Shaping a minibinder against a PAS domain

A phenylalanine on the target's first helix lies at the heart of this binding site, in a hydrophobic surface that extends across several isoleucines to the neighbouring strands. The target is a PAS domain-containing protein from Candidatus Lokiarchaeota archaeon, and the design is a 74-residue helical minibinder. All structures and binding changes here are computed rather than measured, and reflect how a structure prediction model rates each variant's interface.

Target sequence: MGKNNINIEFFRGIIESIPAEIVIIDNNHKILLANKFAREKYSNSSPQLREGNSIFACHKNEKSHQIIQNAYDEIKKGKDRVYIYNSDETGKPAYLIAVRDSERNILGYYEWFE

Starting binder sequence: DYELTEEDKKLFREMVRYMKRLIREAKDKDFDELFEIAYDRLSPLVPDDKENQFFFYVALQVVLRRLFRRIRGR

The binder's third helix supplies most of the starting interface. Its F56 and A59 meet that phenylalanine, target F11, while its F54, F55, V58 and V62 reach the target's strands. The binder's first helix covers target F10.

Trial 1 combines F12I, F56T and R65K. In the starting design, F12 rests on target F10 and I14, F56 meets target F11, and R65 lies against target W112, near the like charge of target R81. Predicted binding is much weaker, and the variant cannot be placed reliably. Removing aromatic rings from the target's F10 and F11 patch is a plausible cause, although the three effects cannot be separated.

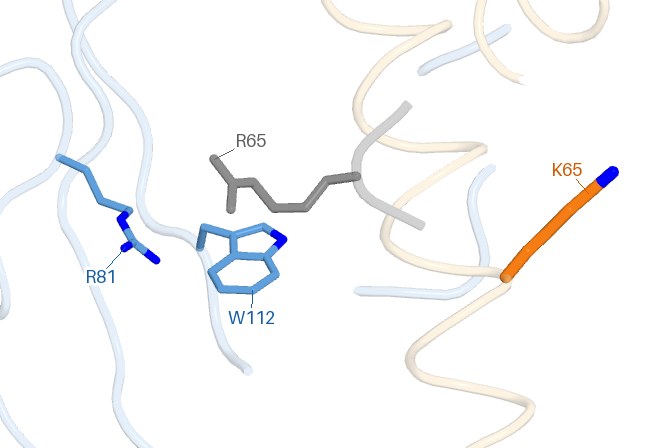
R65K near target R81 and W112, with the variant laid onto the earlier pose, the old side chain gray, the new one orange and target residues blue. In every panel, a dashed line is a polar contact in that particular model; the text goes by what most predictions agree on, which may be fewer bonds.

Trial 2 makes F54W, F56I and A59L in the third helix. F54 covers target I24, L32, V99, L107 and G108, F56 touches target F11, and A59 sits against target F11 and I15. Predicted affinity falls sharply. W54 no longer reaches target G108, I56 keeps its partner, and L59 exchanges target I15 for I14. Binder F55 also leaves target I24, suggesting that the added bulk disturbs the seating of the helix.

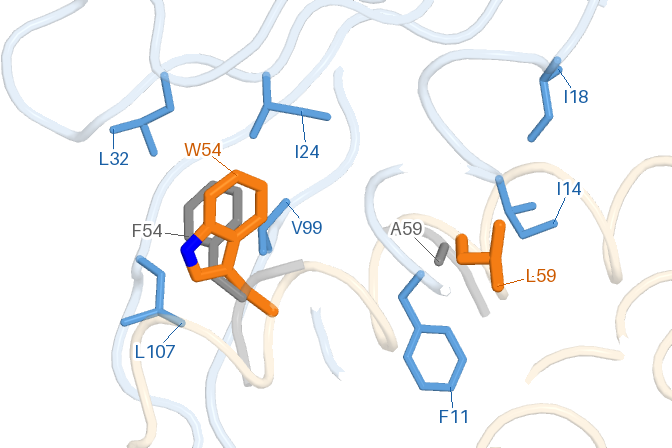
F54W and A59L among target F11, I14, I24, L32, V99 and L107.

Trial 3 introduces D1N, L11R and V58Y. D1 lies near the like charge of target E16, L11 in the first helix touches target I6 and F10, and V58 fits among target I15, I24, V99 and Y110. The result is much weaker predicted binding. N1 has no stable contact, R11 keeps the leucine's partners, and Y58 adds target I22, but binder V46, F54 and F55 each lose some packing. A charge against hydrophobic residues or crowding by the tyrosine could be responsible.

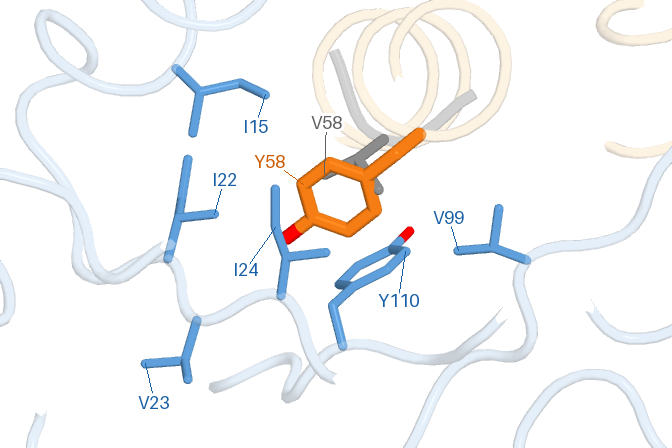
V58Y with target I15, I22, I24, V99 and Y110.

Trial 4 tests A59Y alone, replacing the methyl group that faces target F11 and I15. Predicted affinity is far lower, and no dependable bound arrangement emerges. The two helices probably approach too closely here to admit a tyrosine ring.

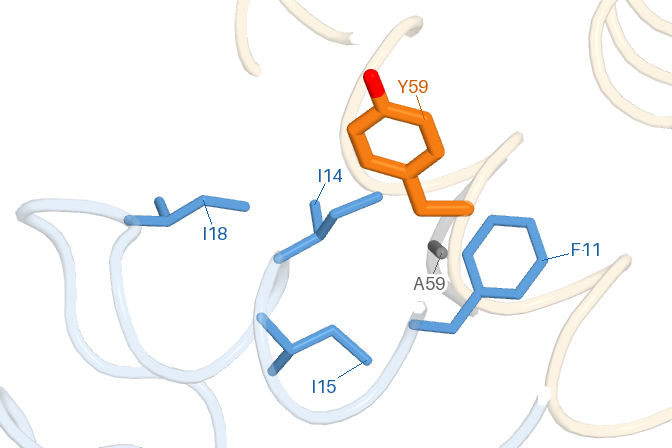
A59Y beside target F11, I14, I15 and I18.

Trial 5 brings together E7L, V58I and R74F. E7 in the first helix grazes target N5, V58 contacts target I15, I24, V99 and Y110, and the terminal R74 lies near target R81. Predicted binding weakens. L7 settles against target N5 and F74 finds no lasting partner, while I58 loses target Y110 and binder F54 and F55 both leave target I24. Even one extra carbon at position 58 may lift its neighbours off the strands.

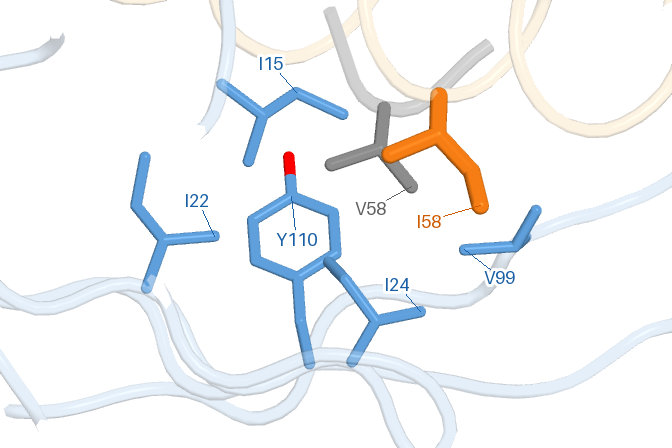
V58I with target I15, I22, I24, V99 and Y110.

Trial 6 makes F54Q, Y57F and V58G. F54 and V58 share the patch around target I24 and V99, and Y57 hydrogen bonds to the backbone of target A98. The variant has far lower predicted affinity, and its position on the target is uncertain. Glutamine removes a hydrophobic ring, phenylalanine lacks the tyrosine hydroxyl, and glycine tends to destabilize helices, so any of them might contribute.

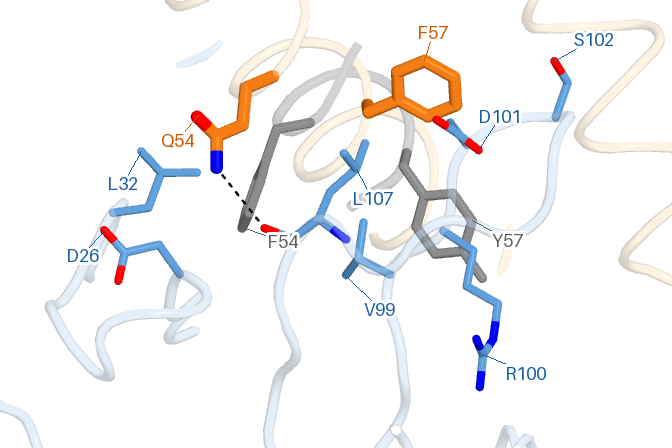
F54Q and Y57F near target L32, V99, R100, D101 and L107.

Trial 7 makes the single mutation P47V in the loop before the third helix, where proline only brushes target I6. Predicted binding is stronger, and this variant becomes the running best. V47 lies against target N5 and N7 and forms a backbone hydrogen bond with target I6. Binder L45 gains backbone bonds to target N5 and I6, and binder N52 also bonds to the I6 backbone. Proline lacks an amide hydrogen and restricts the chain, so replacing it probably lets the two backbones pair.

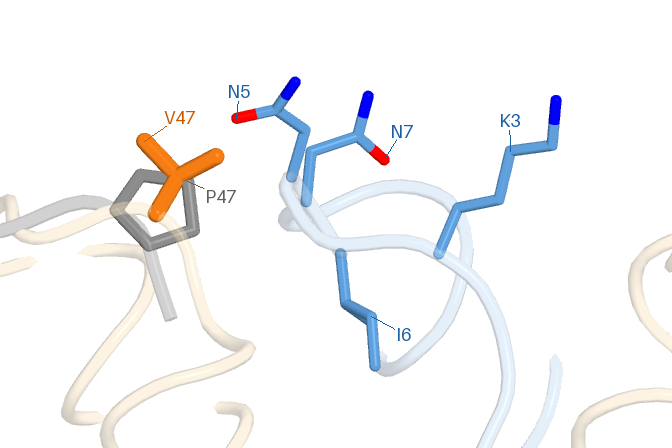
P47V alongside target K3, N5, I6 and N7.

Trial 8 adds Y2F, E14N and V63I to the design carrying V47. Near the binder's amino terminus, Y2 hydrogen bonds to target R12 and touches target E16. E14 skims target M1, and V63 in the third helix skims target I14 and I18. Predicted affinity drops steeply. F2 rests on target E9 and R12 without the hydrogen bond, N14 has no stable contact, and I63 presses on target I14. The missing hydroxyl or the larger residue at 63 may account for the loss.

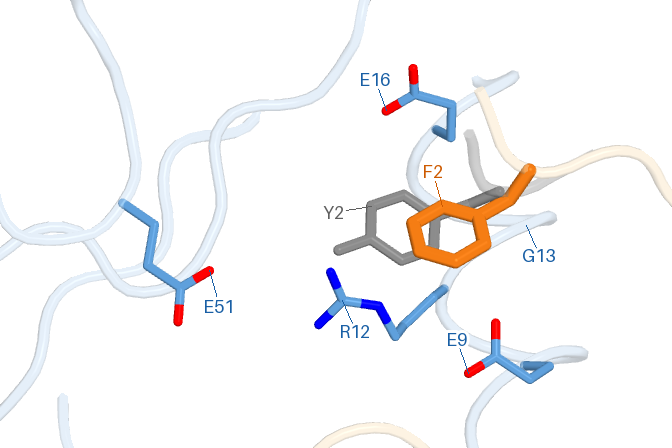
Y2F near target E9, R12, G13 and E16.

Trial 9 combines Y2F, F54W and V63L, altering the tyrosine bonded to target R12, the ring on the target's strands and the valine near target I14 and I18. Predicted binding is much weaker. F2 loses steady contact, W54 touches only target I24, V99 and L107, and L63 meets target I14. As in trial 2, binder F55 leaves target I24, which hints that tryptophan at 54 displaces its neighbour, though neither trial isolates it.

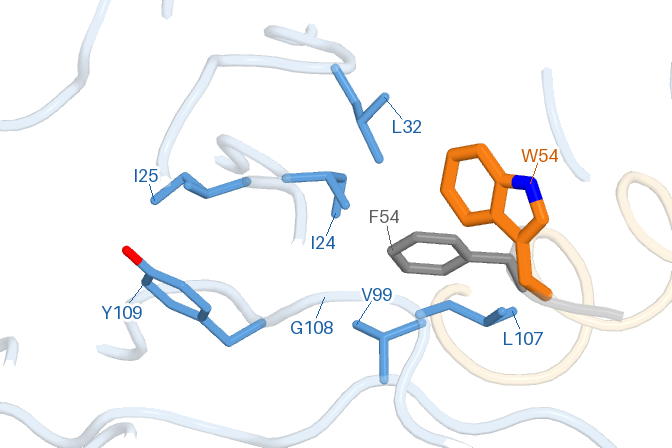
F54W with target I24, L32, V99, L107 and G108.

Trial 10 introduces L45E, V63S and R65K. L45, at the end of the second helix, touches target M1 and I6 and pairs with the target backbone. V63 lies at the edge of target I14 and I18, and R65 rests on target W112. The outcome is far lower predicted affinity. K65 retains target W112 and S63 grazes target I18, but E45 disengages and binder V47 loses its hold on target N5 through N7. A charge beside the hydrophobic target I6 may undo the backbone pairing.

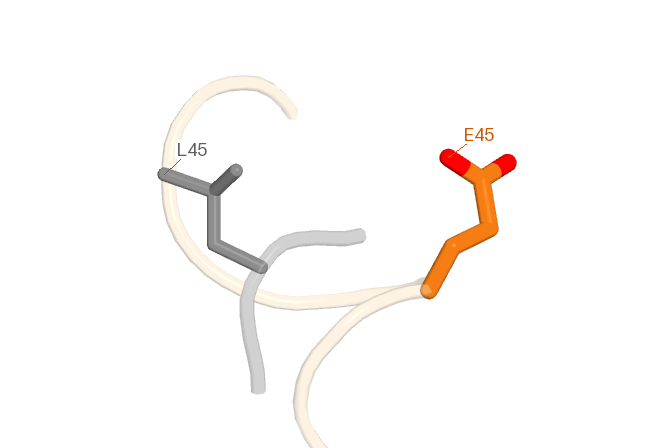
L45E, with the old binder laid onto the new pose and no target residue close enough to draw.

Trial 11 makes F55W, Q61S and R74Q. F55 sits among target I8, R12, I24, L32 and L33, Q61 hydrogen bonds to target Y110, and R74 has no regular partner. Predicted affinity rises, and all three mutations join the running best. W55 keeps the old contacts and extends to target F11 and I15, S61 preserves the hydrogen bond, and Q74 just reaches target E114. Binder R69 also gains a bond to the backbone of target F113. Fuller packing by the indole between the target's helix and strands is a reasonable explanation, but the other mutations may share the credit.

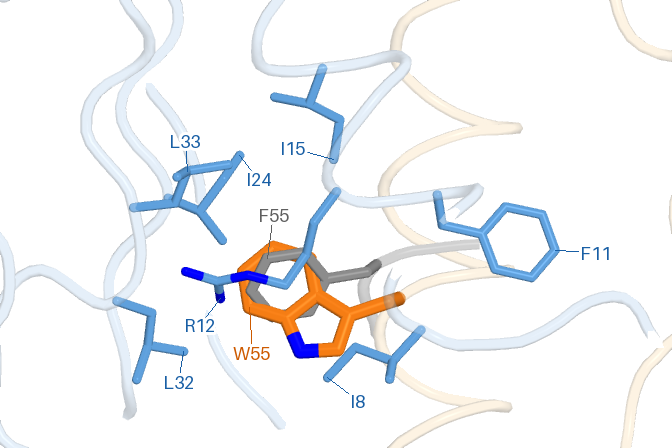
F55W among target I8, F11, R12, I15, I24, L32 and L33.

Trial 12 tests D1S, at a residue that now makes only glancing contact with target E9. Predicted binding is essentially unchanged, and the mutation is not kept. S1 has no persistent partner, consistent with a chain end that contributes little.

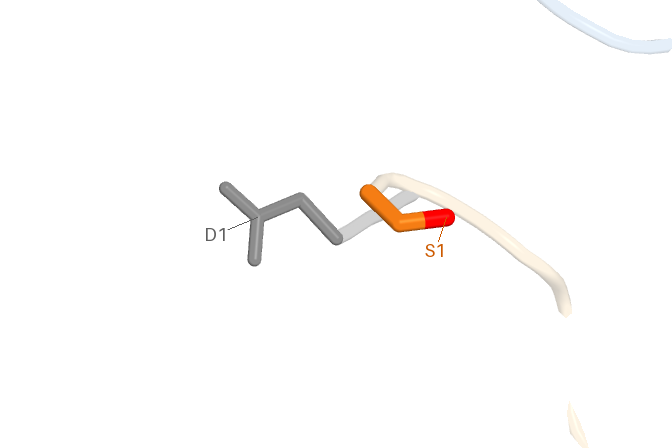
D1S, with no target residue near enough to be shown.

Trial 13 makes L45Y, where leucine touches target M1 and I6 and bonds to the I6 backbone. Predicted affinity stays about level, so leucine remains. Y45 trades target M1 for N4 while preserving both interactions with target I6. Taken with trial 10, this suggests that the position accepts different side chains if they offer a hydrophobic surface.

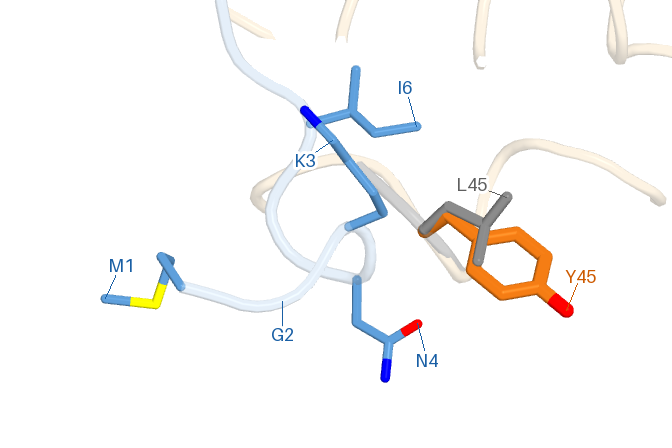
L45Y near target M1, N4 and I6.

Trial 14 makes R69K toward the end of the third helix. The arginine lies on target W112, bonds to the backbone of target F113 and forms a salt bridge with target E114. There is little change in predicted binding, and the running best stands. K69 keeps the salt bridge and bonds to the backbone of target E114 instead, so either positive residue appears to serve.

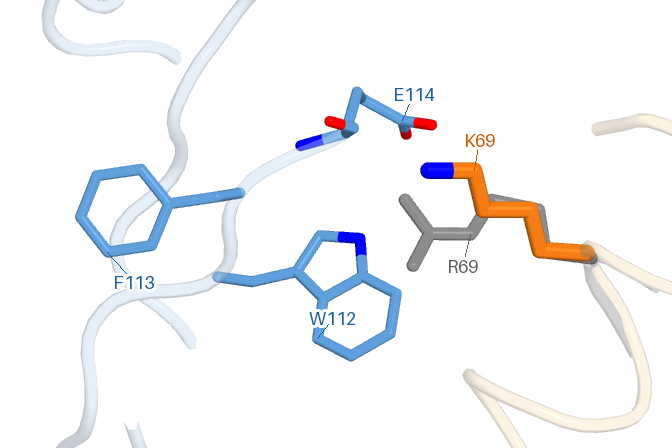
R69K beside target W112, F113 and E114.

Trial 15 combines F12L with L45Y and R69K. F12 covers target F10 and I14, L45 pairs with target I6, and R69 engages target W112 through E114. Predicted affinity is about the same, and the variant is not carried forward. L12 keeps the phenylalanine's partners, Y45 keeps the backbone bond, and K69 touches target E114 without a salt bridge. Neither that bridge nor a ring at position 12 seems essential.

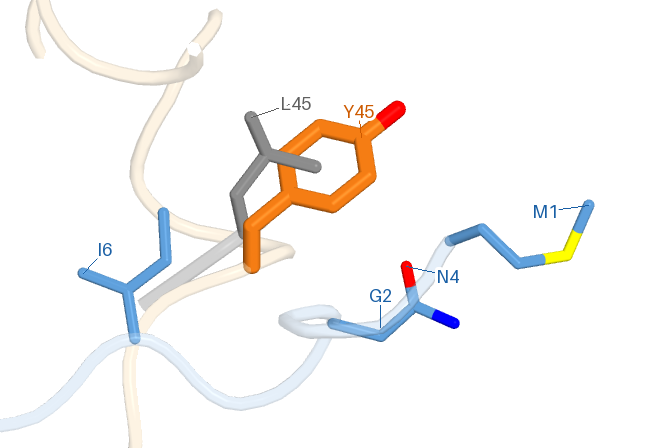
L45Y with target M1, G2, N4 and I6.

Trial 16 tests N52T early in the third helix, where asparagine touches target N7 and hydrogen bonds to the backbones of target I6 and I8. Predicted binding holds roughly steady, leaving the running best unchanged. T52 gives up those bonds and lies against target N7 and F11, while binder W55 loses target F11. The new packing may offset the lost polar interactions.

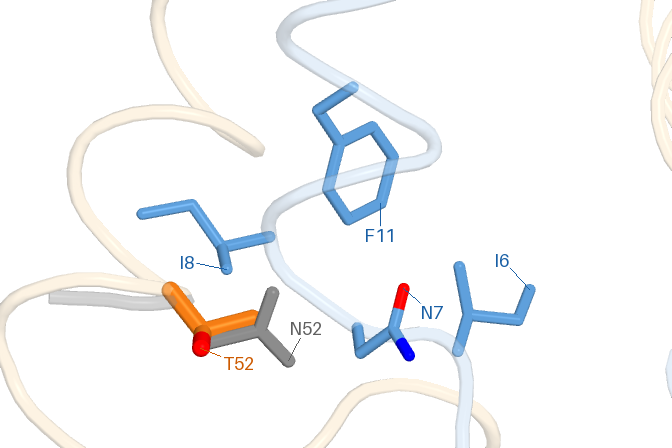
N52T near target I6, N7, I8 and F11.

Trial 17 introduces L4G, F12K and V47I. L4, in the opening loop, contacts target F10, G13 and I14. F12 shares target F10 and I14, and V47 touches target N5 and pairs with target I6. Predicted affinity is lower. I47 keeps the backbone bond and broadens its packing, but G4 loses contact, K12 brings a charge to the hydrophobic patch, and binder Y2 releases target R12. Poorer hydrophobic cover of the target's helix is the likelier cause.

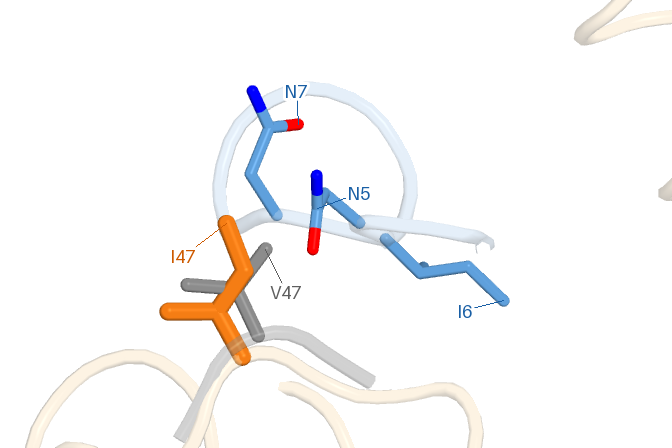
V47I alongside target N5, I6 and N7.

Trial 18 combines F12L, N52T and V58A. F12 rests on target F10 and I14, N52 bonds to the backbones of target I6 and I8, and V58 touches target I15, I24 and V99. Predicted binding strengthens, and the variant becomes the running best. L12 keeps the same partners, T52 meets target N7, I8 and F11, and A58 touches only target V99, while binder V62 picks up target I18. Because F12L and N52T appear in neutral variants, V58A may make the difference, perhaps by letting the helix sit closer. It is not tested alone, however, and its reduced contacts do not themselves explain the gain.

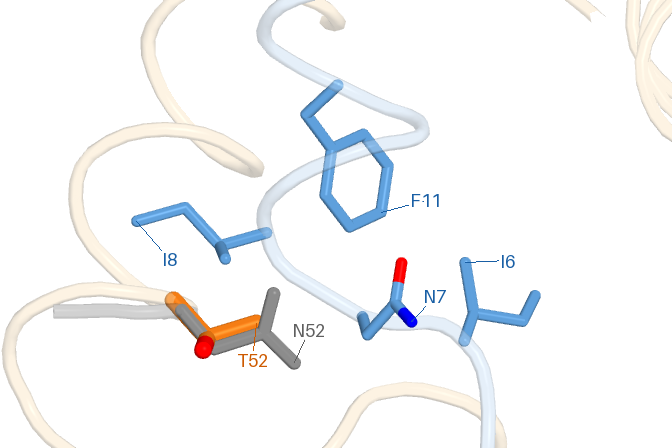
N52T with target I6, N7, I8 and F11.

The design from trial 18 is the best overall. It carries F12L, P47V, N52T, F55W, V58A, Q61S and R74Q, has a confidently modelled interface, and shows much stronger predicted binding than the starting design.

Final binder sequence: DYELTEEDKKLLREMVRYMKRLIREAKDKDFDELFEIAYDRLSPLVVDDKETQFWFYAALSVVLRRLFRRIRGQ

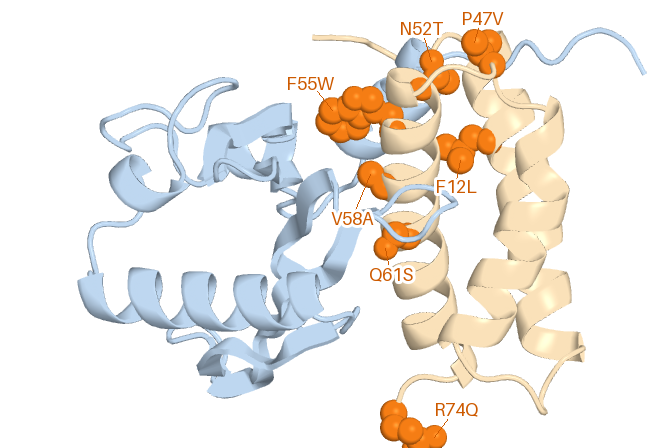
The whole final complex, with the target pale blue, the binder pale orange and side chains that differ from the start as orange spheres.

Against this target, the predictions favor a third helix with large and small hydrophobic residues in particular places. Binder F54 lies on the target's strands, W55 spans its helix and strands, and F56 covers target F11. A turn later, alanine suits positions 58 and 59. Further along, binder S61 hydrogen bonds to target Y110, V62 meets target I18 and I22, and long, positive side chains at 65 and 69 lie on target W112.

Outside that helix, the predictions favor a hydrophobic residue at binder position 45 and a residue with a backbone amide hydrogen, such as valine, at 47, allowing pairing with target N5 and I6. They also favor hydrophobic side chains at binder positions 4, 11 and 12, over target F10 and I14. The clearest things to avoid are tyrosine at 59 and proline at 47. Evidence from combined mutations also argues against enlarging 54, 58 or 63, removing the ring at 56 or the hydroxyl at 2, and placing a charge at 11, 12 or 45.